# Side-chain swaps in a minibinder against an Hpt domain

A lone lysine supplied the only positive charge in the target site, among many acidic side chains and patches of hydrophobic and small polar ones. The target was an Hpt domain-containing protein from Lentisphaerota, possibly a single domain of it.

Target sequence: MVGIFPFDRDIWGAEKEGVAMKAEIRQYIVEELELDDEETIVMLLDSYTESLNKNLELLRESLQAGNITEAVGVAHAMKGASANIGAQPFFEVCRAIELVLKSGDVATGKKLLGDLLAMHEAFLREAL

Starting minibinder, 67 residues in two helices: RRRSRRRLVAFLERLRELLREAGDGDPEAYRLYFAGFDAILEMYVRERRRRRRRRRRRRRRRRRRRR

Structure prediction before any mutation:
Amino acid sequence: MVGIFPFDRDIWGAEKEGVAMKAEIRQYIVEELELDDEETIVMLLDSYTESLNKNLELLRESLQAGNITEAVGVAHAMKGASANIGAQPFFEVCRAIELVLKSGDVATGKKLLGDLLAMHEAFLREAL
Amino acid sequence: RRRSRRRLVAFLERLRELLREAGDGDPEAYRLYFAGFDAILEMYVRERRRRRRRRRRRRRRRRRRRR
Repeated sequence: MVGIFPFDRDIWGAEKEGVAMKAEIRQYIVEELELDDEETIVMLLDSYTESLNKNLELLRESLQAGNITEAVGVAHAMKGASANIGAQPFFEVCRAIELVLKSGDVATGKKLLGDLLAMHEAFLREAL
Repeated sequence: RRRSRRRLVAFLERLRELLREAGDGDPEAYRLYFAGFDAILEMYVRERRRRRRRRRRRRRRRRRRRR
């Protein structure tokens, strides 16, 4: 950790992204889905998080194994779930991964997976 | 509205129970969980969109009648 605090990525970046992503999903659940019960909101967030955890594992494994058809299917499922729960940043990255893999650009797909893994790690640190 | 919410919650709880019963690391249980979660969420989202479209059409009709 460097002695200059204003640009410490672990403190500033994680805190901002943490409040932004899960709060955005909550707002979507309340406003767009009209579900304002806290127990339901937490259940949806937990379920989405578990889906993300497993699908990221599958996406990474399928790309490592060269199973591009499987990787496309996993990215497609992640894209759909993200759109339906209002996780716009995850939706955009998953959409991009799906598109580049379909075009045969595996190298870009792997790079985007790296970005998605970083986003996911930050997401897990966010408060519910 | 309350009925739809209860169906969503009950379905999600059932899926989580099935995952626990199958045990950690069972690929088929995880596949069923993801498919079920995605399907029920998509169905709920589609119903919300239908209700919004119906409300917008009713507002347009009421505005035209007042003219």

All structures and binding outcomes here were predictions, with no measured affinities behind them. Each variant was built on the parent sequence, the best design up to that point, and compared with it. Swaps always refer to binder residues.

## E13L, R16L and Y44Q

Leucines replaced two charged residues on helix 1, and glutamine replaced a tyrosine on helix 2. The starting design had no reliable placement on the target, so none had assignable contacts. The predicted effect was negative. The variant could not be placed either, leaving the cause unknown.

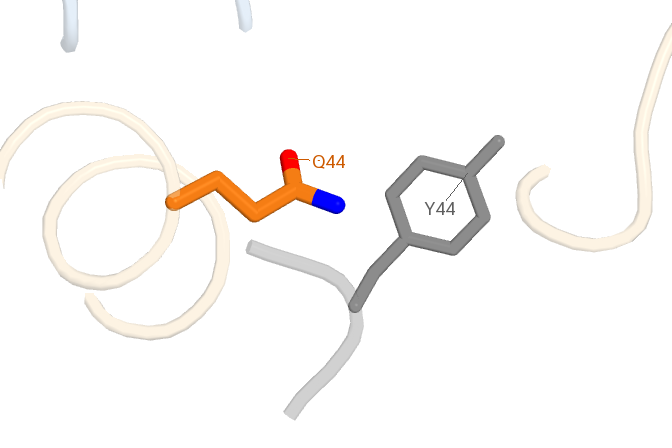
Y44Q, with the old binder overlaid on the new pose, the old side chain gray and the new orange; target residues, blue in close-ups, were out of range here. Only one of the repeated predictions is pictured each time, with dashes for its possible hydrogen bonds; the text counts only contacts that most of the models share.

## R16N

R16, with no defined partners, was swapped alone for asparagine. This was predicted to weaken binding. Again no dependable complex emerged, though asparagine's poor fit in helices may have contributed.

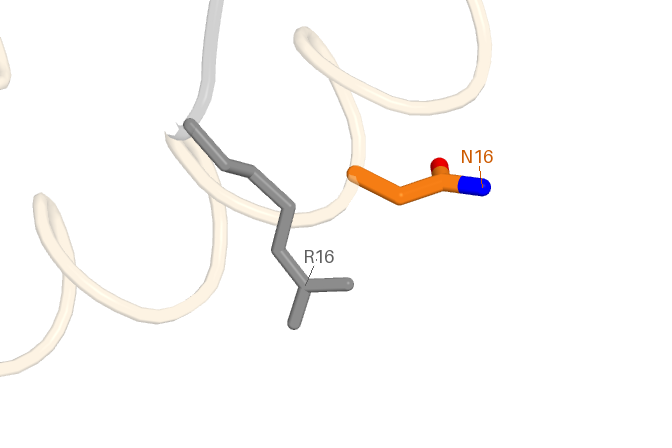
R16N, with the old binder overlaid on the new pose and no target residue nearby.

## R5K

Early in helix 1, lysine replaced an arginine whose contacts were likewise undefined. The modelled interaction got stronger, and R5K entered the parent sequence. The binder now had a credible position, with K5 against target L35. Since the charge was unchanged, lysine's slimmer tip may have fitted better beside this target loop.

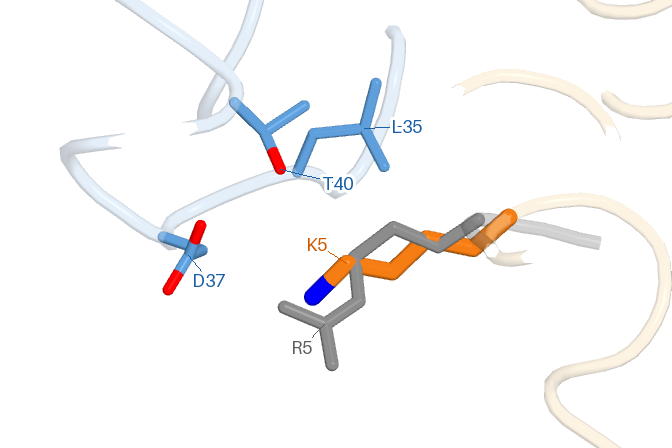
R5K beside target L35, D37 and T40.

## E17D

E17 on helix 1, which had no lasting contact with the target, was shortened to aspartate. The variant was expected to be a weaker binder. Its placement became uncertain. Contacts offered no explanation, but aspartate supports helices less well than glutamate.

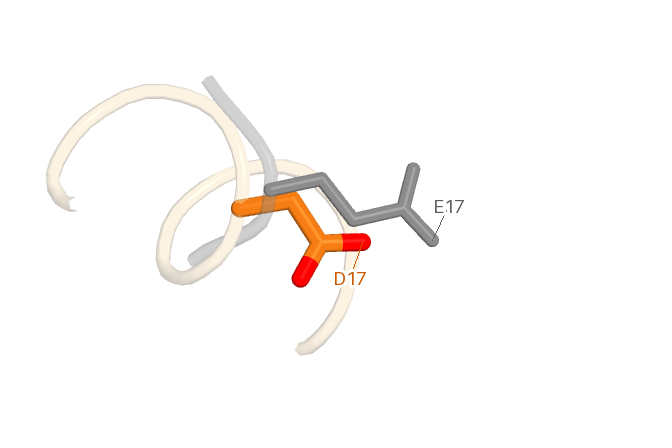
E17D, with no target residue close enough to draw.

## Y30R

Y30 on helix 2 rested against target K54, the lone lysine, and was swapped for arginine. Predicted binding was essentially unchanged, and the parent sequence kept tyrosine. R30 still packed against K54 but brought like charges together, which may have offset any benefit.

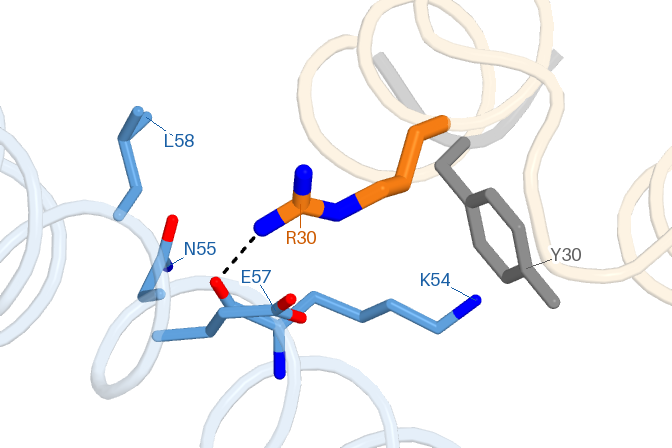
Y30R near target K54, N55, E57 and L58.

## F37Y

This swap added a hydroxyl to F37, a helix 2 ring lying against target S47, Y48 and S51. It was predicted to diminish binding. The variant had no trustworthy pose; possibly the hydroxyl found neither room nor a hydrogen-bond partner.

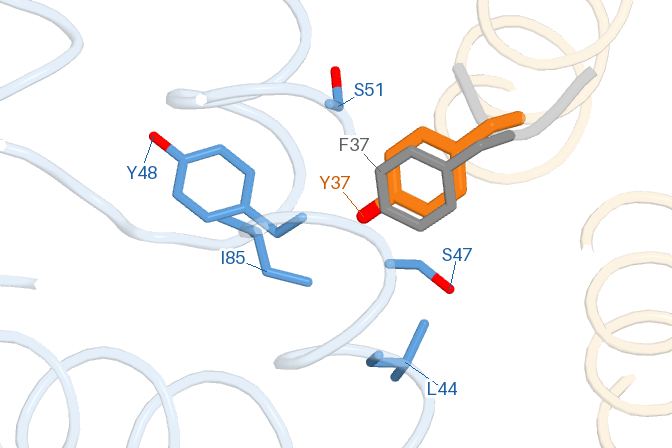
F37Y among target L44, S47, Y48, S51 and I85.

## L8Q

Polar glutamine replaced L8, a helix 1 residue that only grazed target L35. The modelled interaction got much weaker, and the binder lost its defined position. So light a contact hardly explained this, suggesting that leucine helped hold the binder's own helices together.

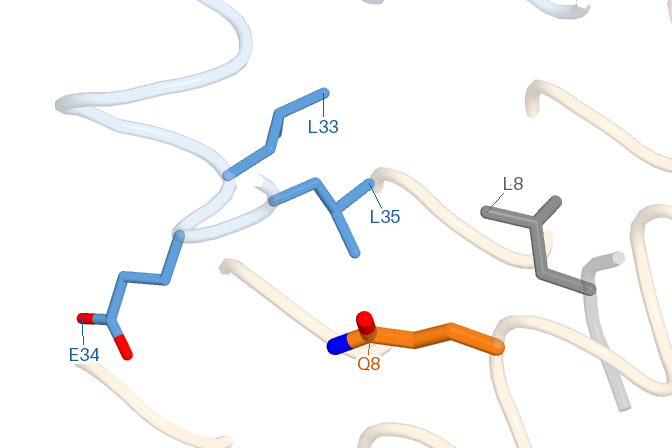
L8Q overlaid on the parent pose, with target L33, E34 and L35.

## L8A

The same leucine at the edge of target L35 was trimmed to alanine. The predicted effect was negative, though less so than with glutamine. No reliable pose remained. Alanine favors helices, so missing hydrophobic bulk was the likelier problem.

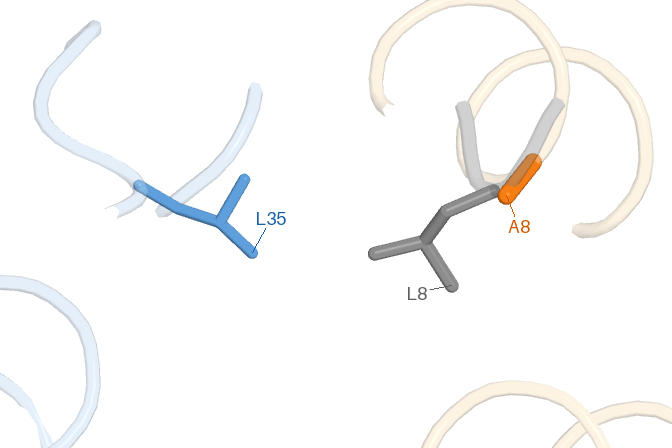
L8A beside target L35.

## L19V, L41S and Y44W

Three swaps came together. On helix 1, L19 brushed target E50. On helix 2, L41 packed against target N84 and I85, while Y44 lay on target L33 and L35 and hydrogen-bonded to the L33 backbone. The variant was expected to be a far weaker binder and could not be placed with confidence. Serine's small size and the loss of the tyrosine hydroxyl were plausible causes, but no swap was isolated.

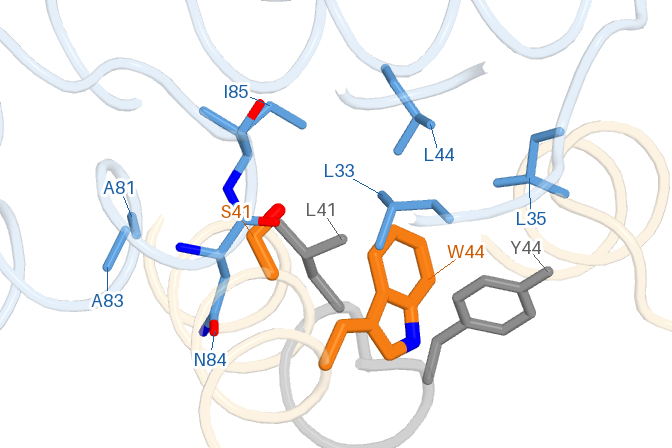
L41S and Y44W overlaid on the parent pose, with target L33, L35, L44, A81, A83, N84 and I85.

## F34L

Leucine replaced F34, whose ring on helix 2 touched target E50, S51 and K54. This was predicted to boost binding greatly, and it was carried forward. L34 packed against target S51, K54 and N55. Elsewhere, binder V9 moved from target T40 to M43, and binder Y33 lost a hydrogen bond to target S47. The smaller, still hydrophobic side chain may have let the helices settle more comfortably on the target.

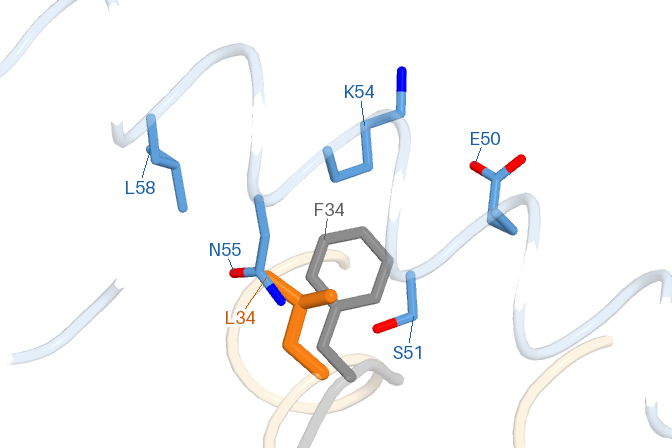
F34L with target E50, S51, K54, N55 and L58.

## R31A

Alanine replaced R31, a helix 2 residue with no persistent target partner. The predicted effect was neutral, and the parent sequence stayed as it was. A31 made no steady contact either, consistent with a position outside the interface.

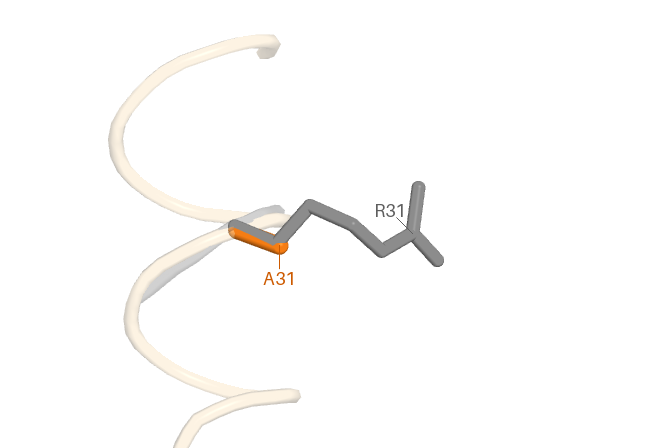
R31A, with no target residue in range.

## R61G

R61, in the arginine-rich end of helix 2 and without a stable target contact, became glycine. The modelled interaction stayed about the same, and the swap was not kept. G61 also had no partner, and any loosening of the helix was probably too remote to matter.

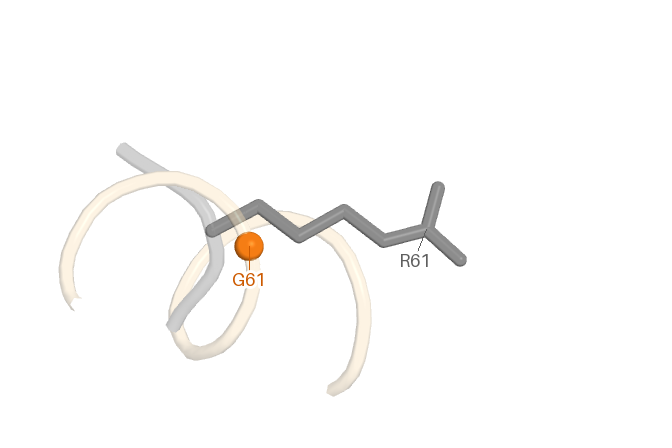
R61G, with no target residue nearby.

## L19Y

L19, still only skimming target E50, was swapped for tyrosine. This was predicted to weaken binding sharply. Y19 found no steady partner, and other contacts disappeared: binder L12 with target L44, binder E13 with target M43, and the hydrogen bond from binder Y33 to the target S47 backbone. The bulky ring apparently disturbed the seating of helix 1.

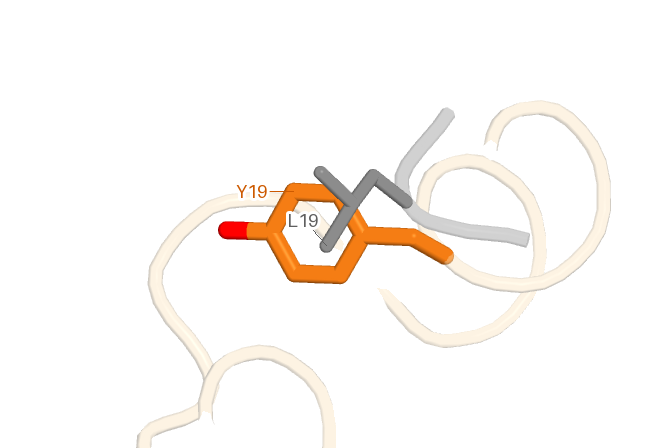
L19Y, with the old binder overlaid on the new pose and no target residue in range.

## L8I, R16I and F37M

Isoleucines replaced L8, lightly touching target L35 and L44, and R16, lightly touching target M43 and S47. Methionine replaced the F37 ring against target S47, Y48 and S51. The predicted effect was strongly negative, with no dependable pose left. Beta-branched residues may have strained helix 1, or methionine may have packed less well than the ring; these could not be separated.

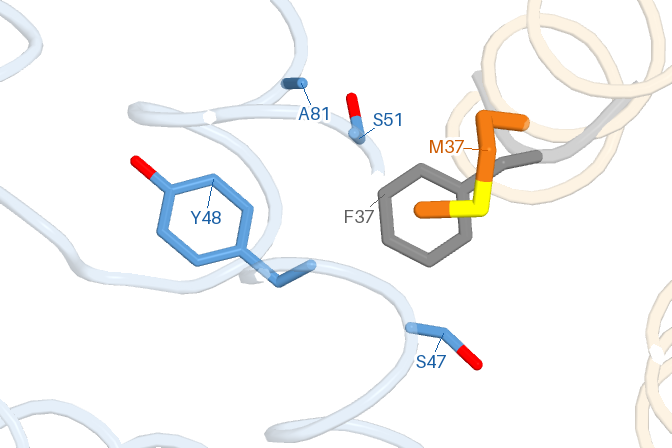
F37M overlaid on the parent pose, with target S47, Y48, S51 and A81.

## L34V

L34, in contact with target S51, K54 and N55, was shortened to valine. The modelled interaction got weaker. V34 kept S51 and K54 but no longer reached N55, and binder Y33 regained the hydrogen bond to target S47 seen with F34. Leucine seemed to offer the best size, with more reach than valine and less bulk than phenylalanine.

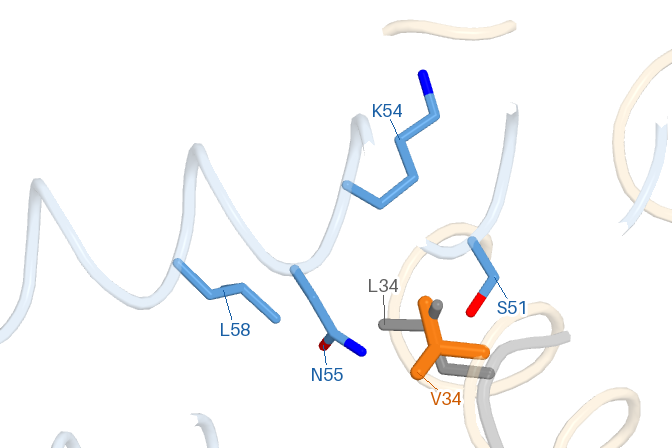
L34V with target S51, K54, N55 and L58.

## Y30R, R31A and R48V

Two earlier swaps returned alongside R48V, all on helix 2. Y30 had leaned on target K54, R31 had no steady partner, and R48 had packed against target L33 and formed a salt bridge with E34. The combination was predicted to strengthen binding, and all three joined the parent sequence.

R30 now formed salt bridges with target E57 and E61 while lying along K54 and L58. V48 packed against target L33 and E34 without the salt bridge, and binder V9 regained target T40. The new charge pairs were a plausible source of the gain. However, Y30R and R31A had each been neutral alone, the former before F34L, so no single swap could be credited.

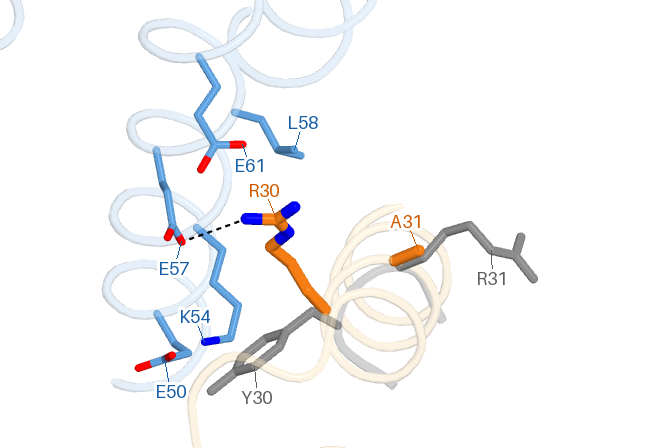
Y30R and R31A with target E50, K54, E57, L58 and E61.

## L19R

Arginine replaced L19, which by now packed against target E50 and K54. The variant was expected to be a weaker binder. R19 only brushed target M43, D46 and S47. Binder R16 gained target M43, binder L34 gained target E50, and binder D38 hydrogen-bonded to target S51. Meanwhile, binder V9 lost target T40 and M43, and binder R30 lost target K54. The long, charged side chain seemed to shift the binder into a less favorable position.

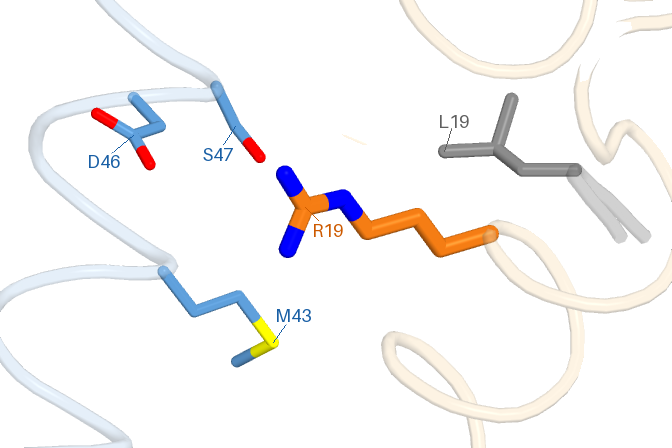
L19R, with the old binder overlaid on the new pose, near target M43, D46 and S47.

## F37W

F37, seated on target S47, Y48 and S51, was enlarged to tryptophan. This was predicted to diminish binding severely. W37 kept S47 and Y48 and reached target A81 and I85, but left S51. Binder Y33 gained a hydrogen bond to target S47, while binder L19 lost target E50 and binder R30 lost target L58 and the E61 salt bridge. As with tyrosine, the space seemed ill suited to anything larger than phenylalanine.

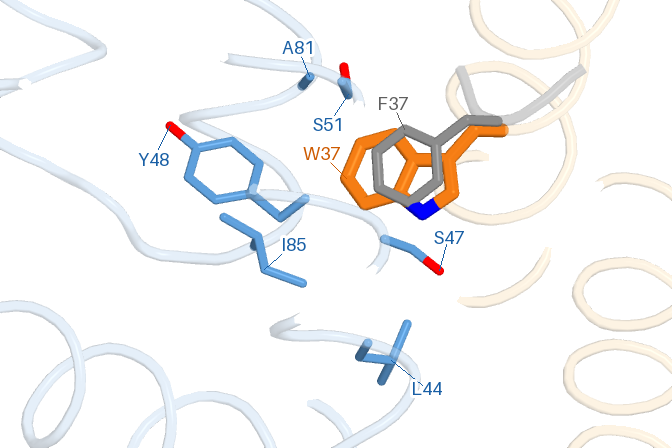
F37W among target L44, S47, Y48, S51, A81 and I85.

## L19F, L34Y and E42Q

Aromatic rings replaced L19, which touched target E50 and K54, and L34, which touched target S51, K54 and N55. Glutamine replaced E42 on helix 2, a hydrogen-bond partner of target N84. The modelled interaction got far weaker. F19 kept only E50, Y34 and Q42 merely grazed S51 and N84 respectively, and binder R30 lost target K54. Crowding by the rings would agree with earlier variants at 19 and 34, although each swap's share was unknown.

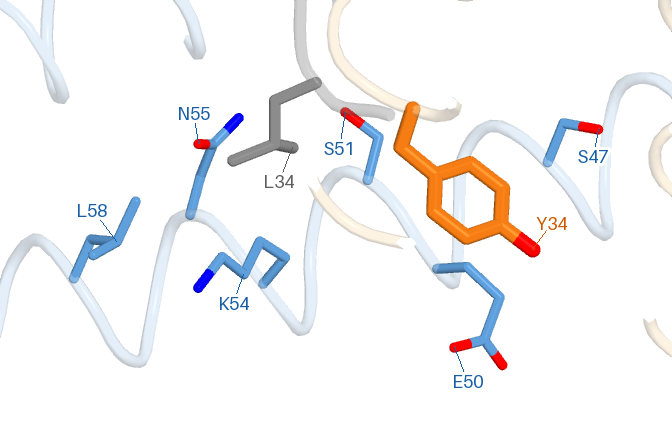
L34Y with target S47, E50, S51, K54, N55 and L58.

## The final design and what the target favored

The best design carried R5K, Y30R, R31A, F34L and R48V. It had a confidently modelled interface and was expected to be a far stronger binder than the start.

Final sequence: RRRSKRRLVAFLERLRELLREAGDGDPEARALYLAGFDAILEMYVREVRRRRRRRRRRRRRRRRRRR

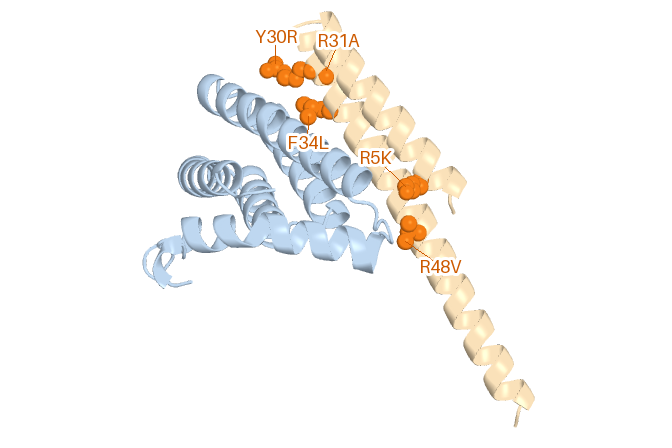
The final complex, with the target pale blue, the binder pale orange and the changed side chains as orange spheres.

The predictions favored closely sized hydrophobic side chains against the target helix from S47 to N55. At binder position 37, phenylalanine outperformed tyrosine and tryptophan. At 34, leucine outperformed phenylalanine and valine. Beside them, binder Y33 hydrogen-bonded to the target S47 backbone, while binder L41, E42 and V45 met target N84.

On helix 1, the predictions preferred lysine at 5, which ended up against target L35 and salt-bridged to D37, and leucines at 8 and 19. Binder V9, L12 and E13 covered target M43.

At the edges, the favored design met acidic patches with positive charge: binder R30 paired with target E57 and E61, and binder R51, R52 and R55 with target E34. Binder Y44 and V48 covered target L33. These contacts were present in the model, but their individual worth was not established.

The predictions argued against rings or arginine at 19, a small or polar residue at 8, a larger ring at 37, and poor helix formers at 16 and 17. Even residues that scarcely touched the target could be costly to swap.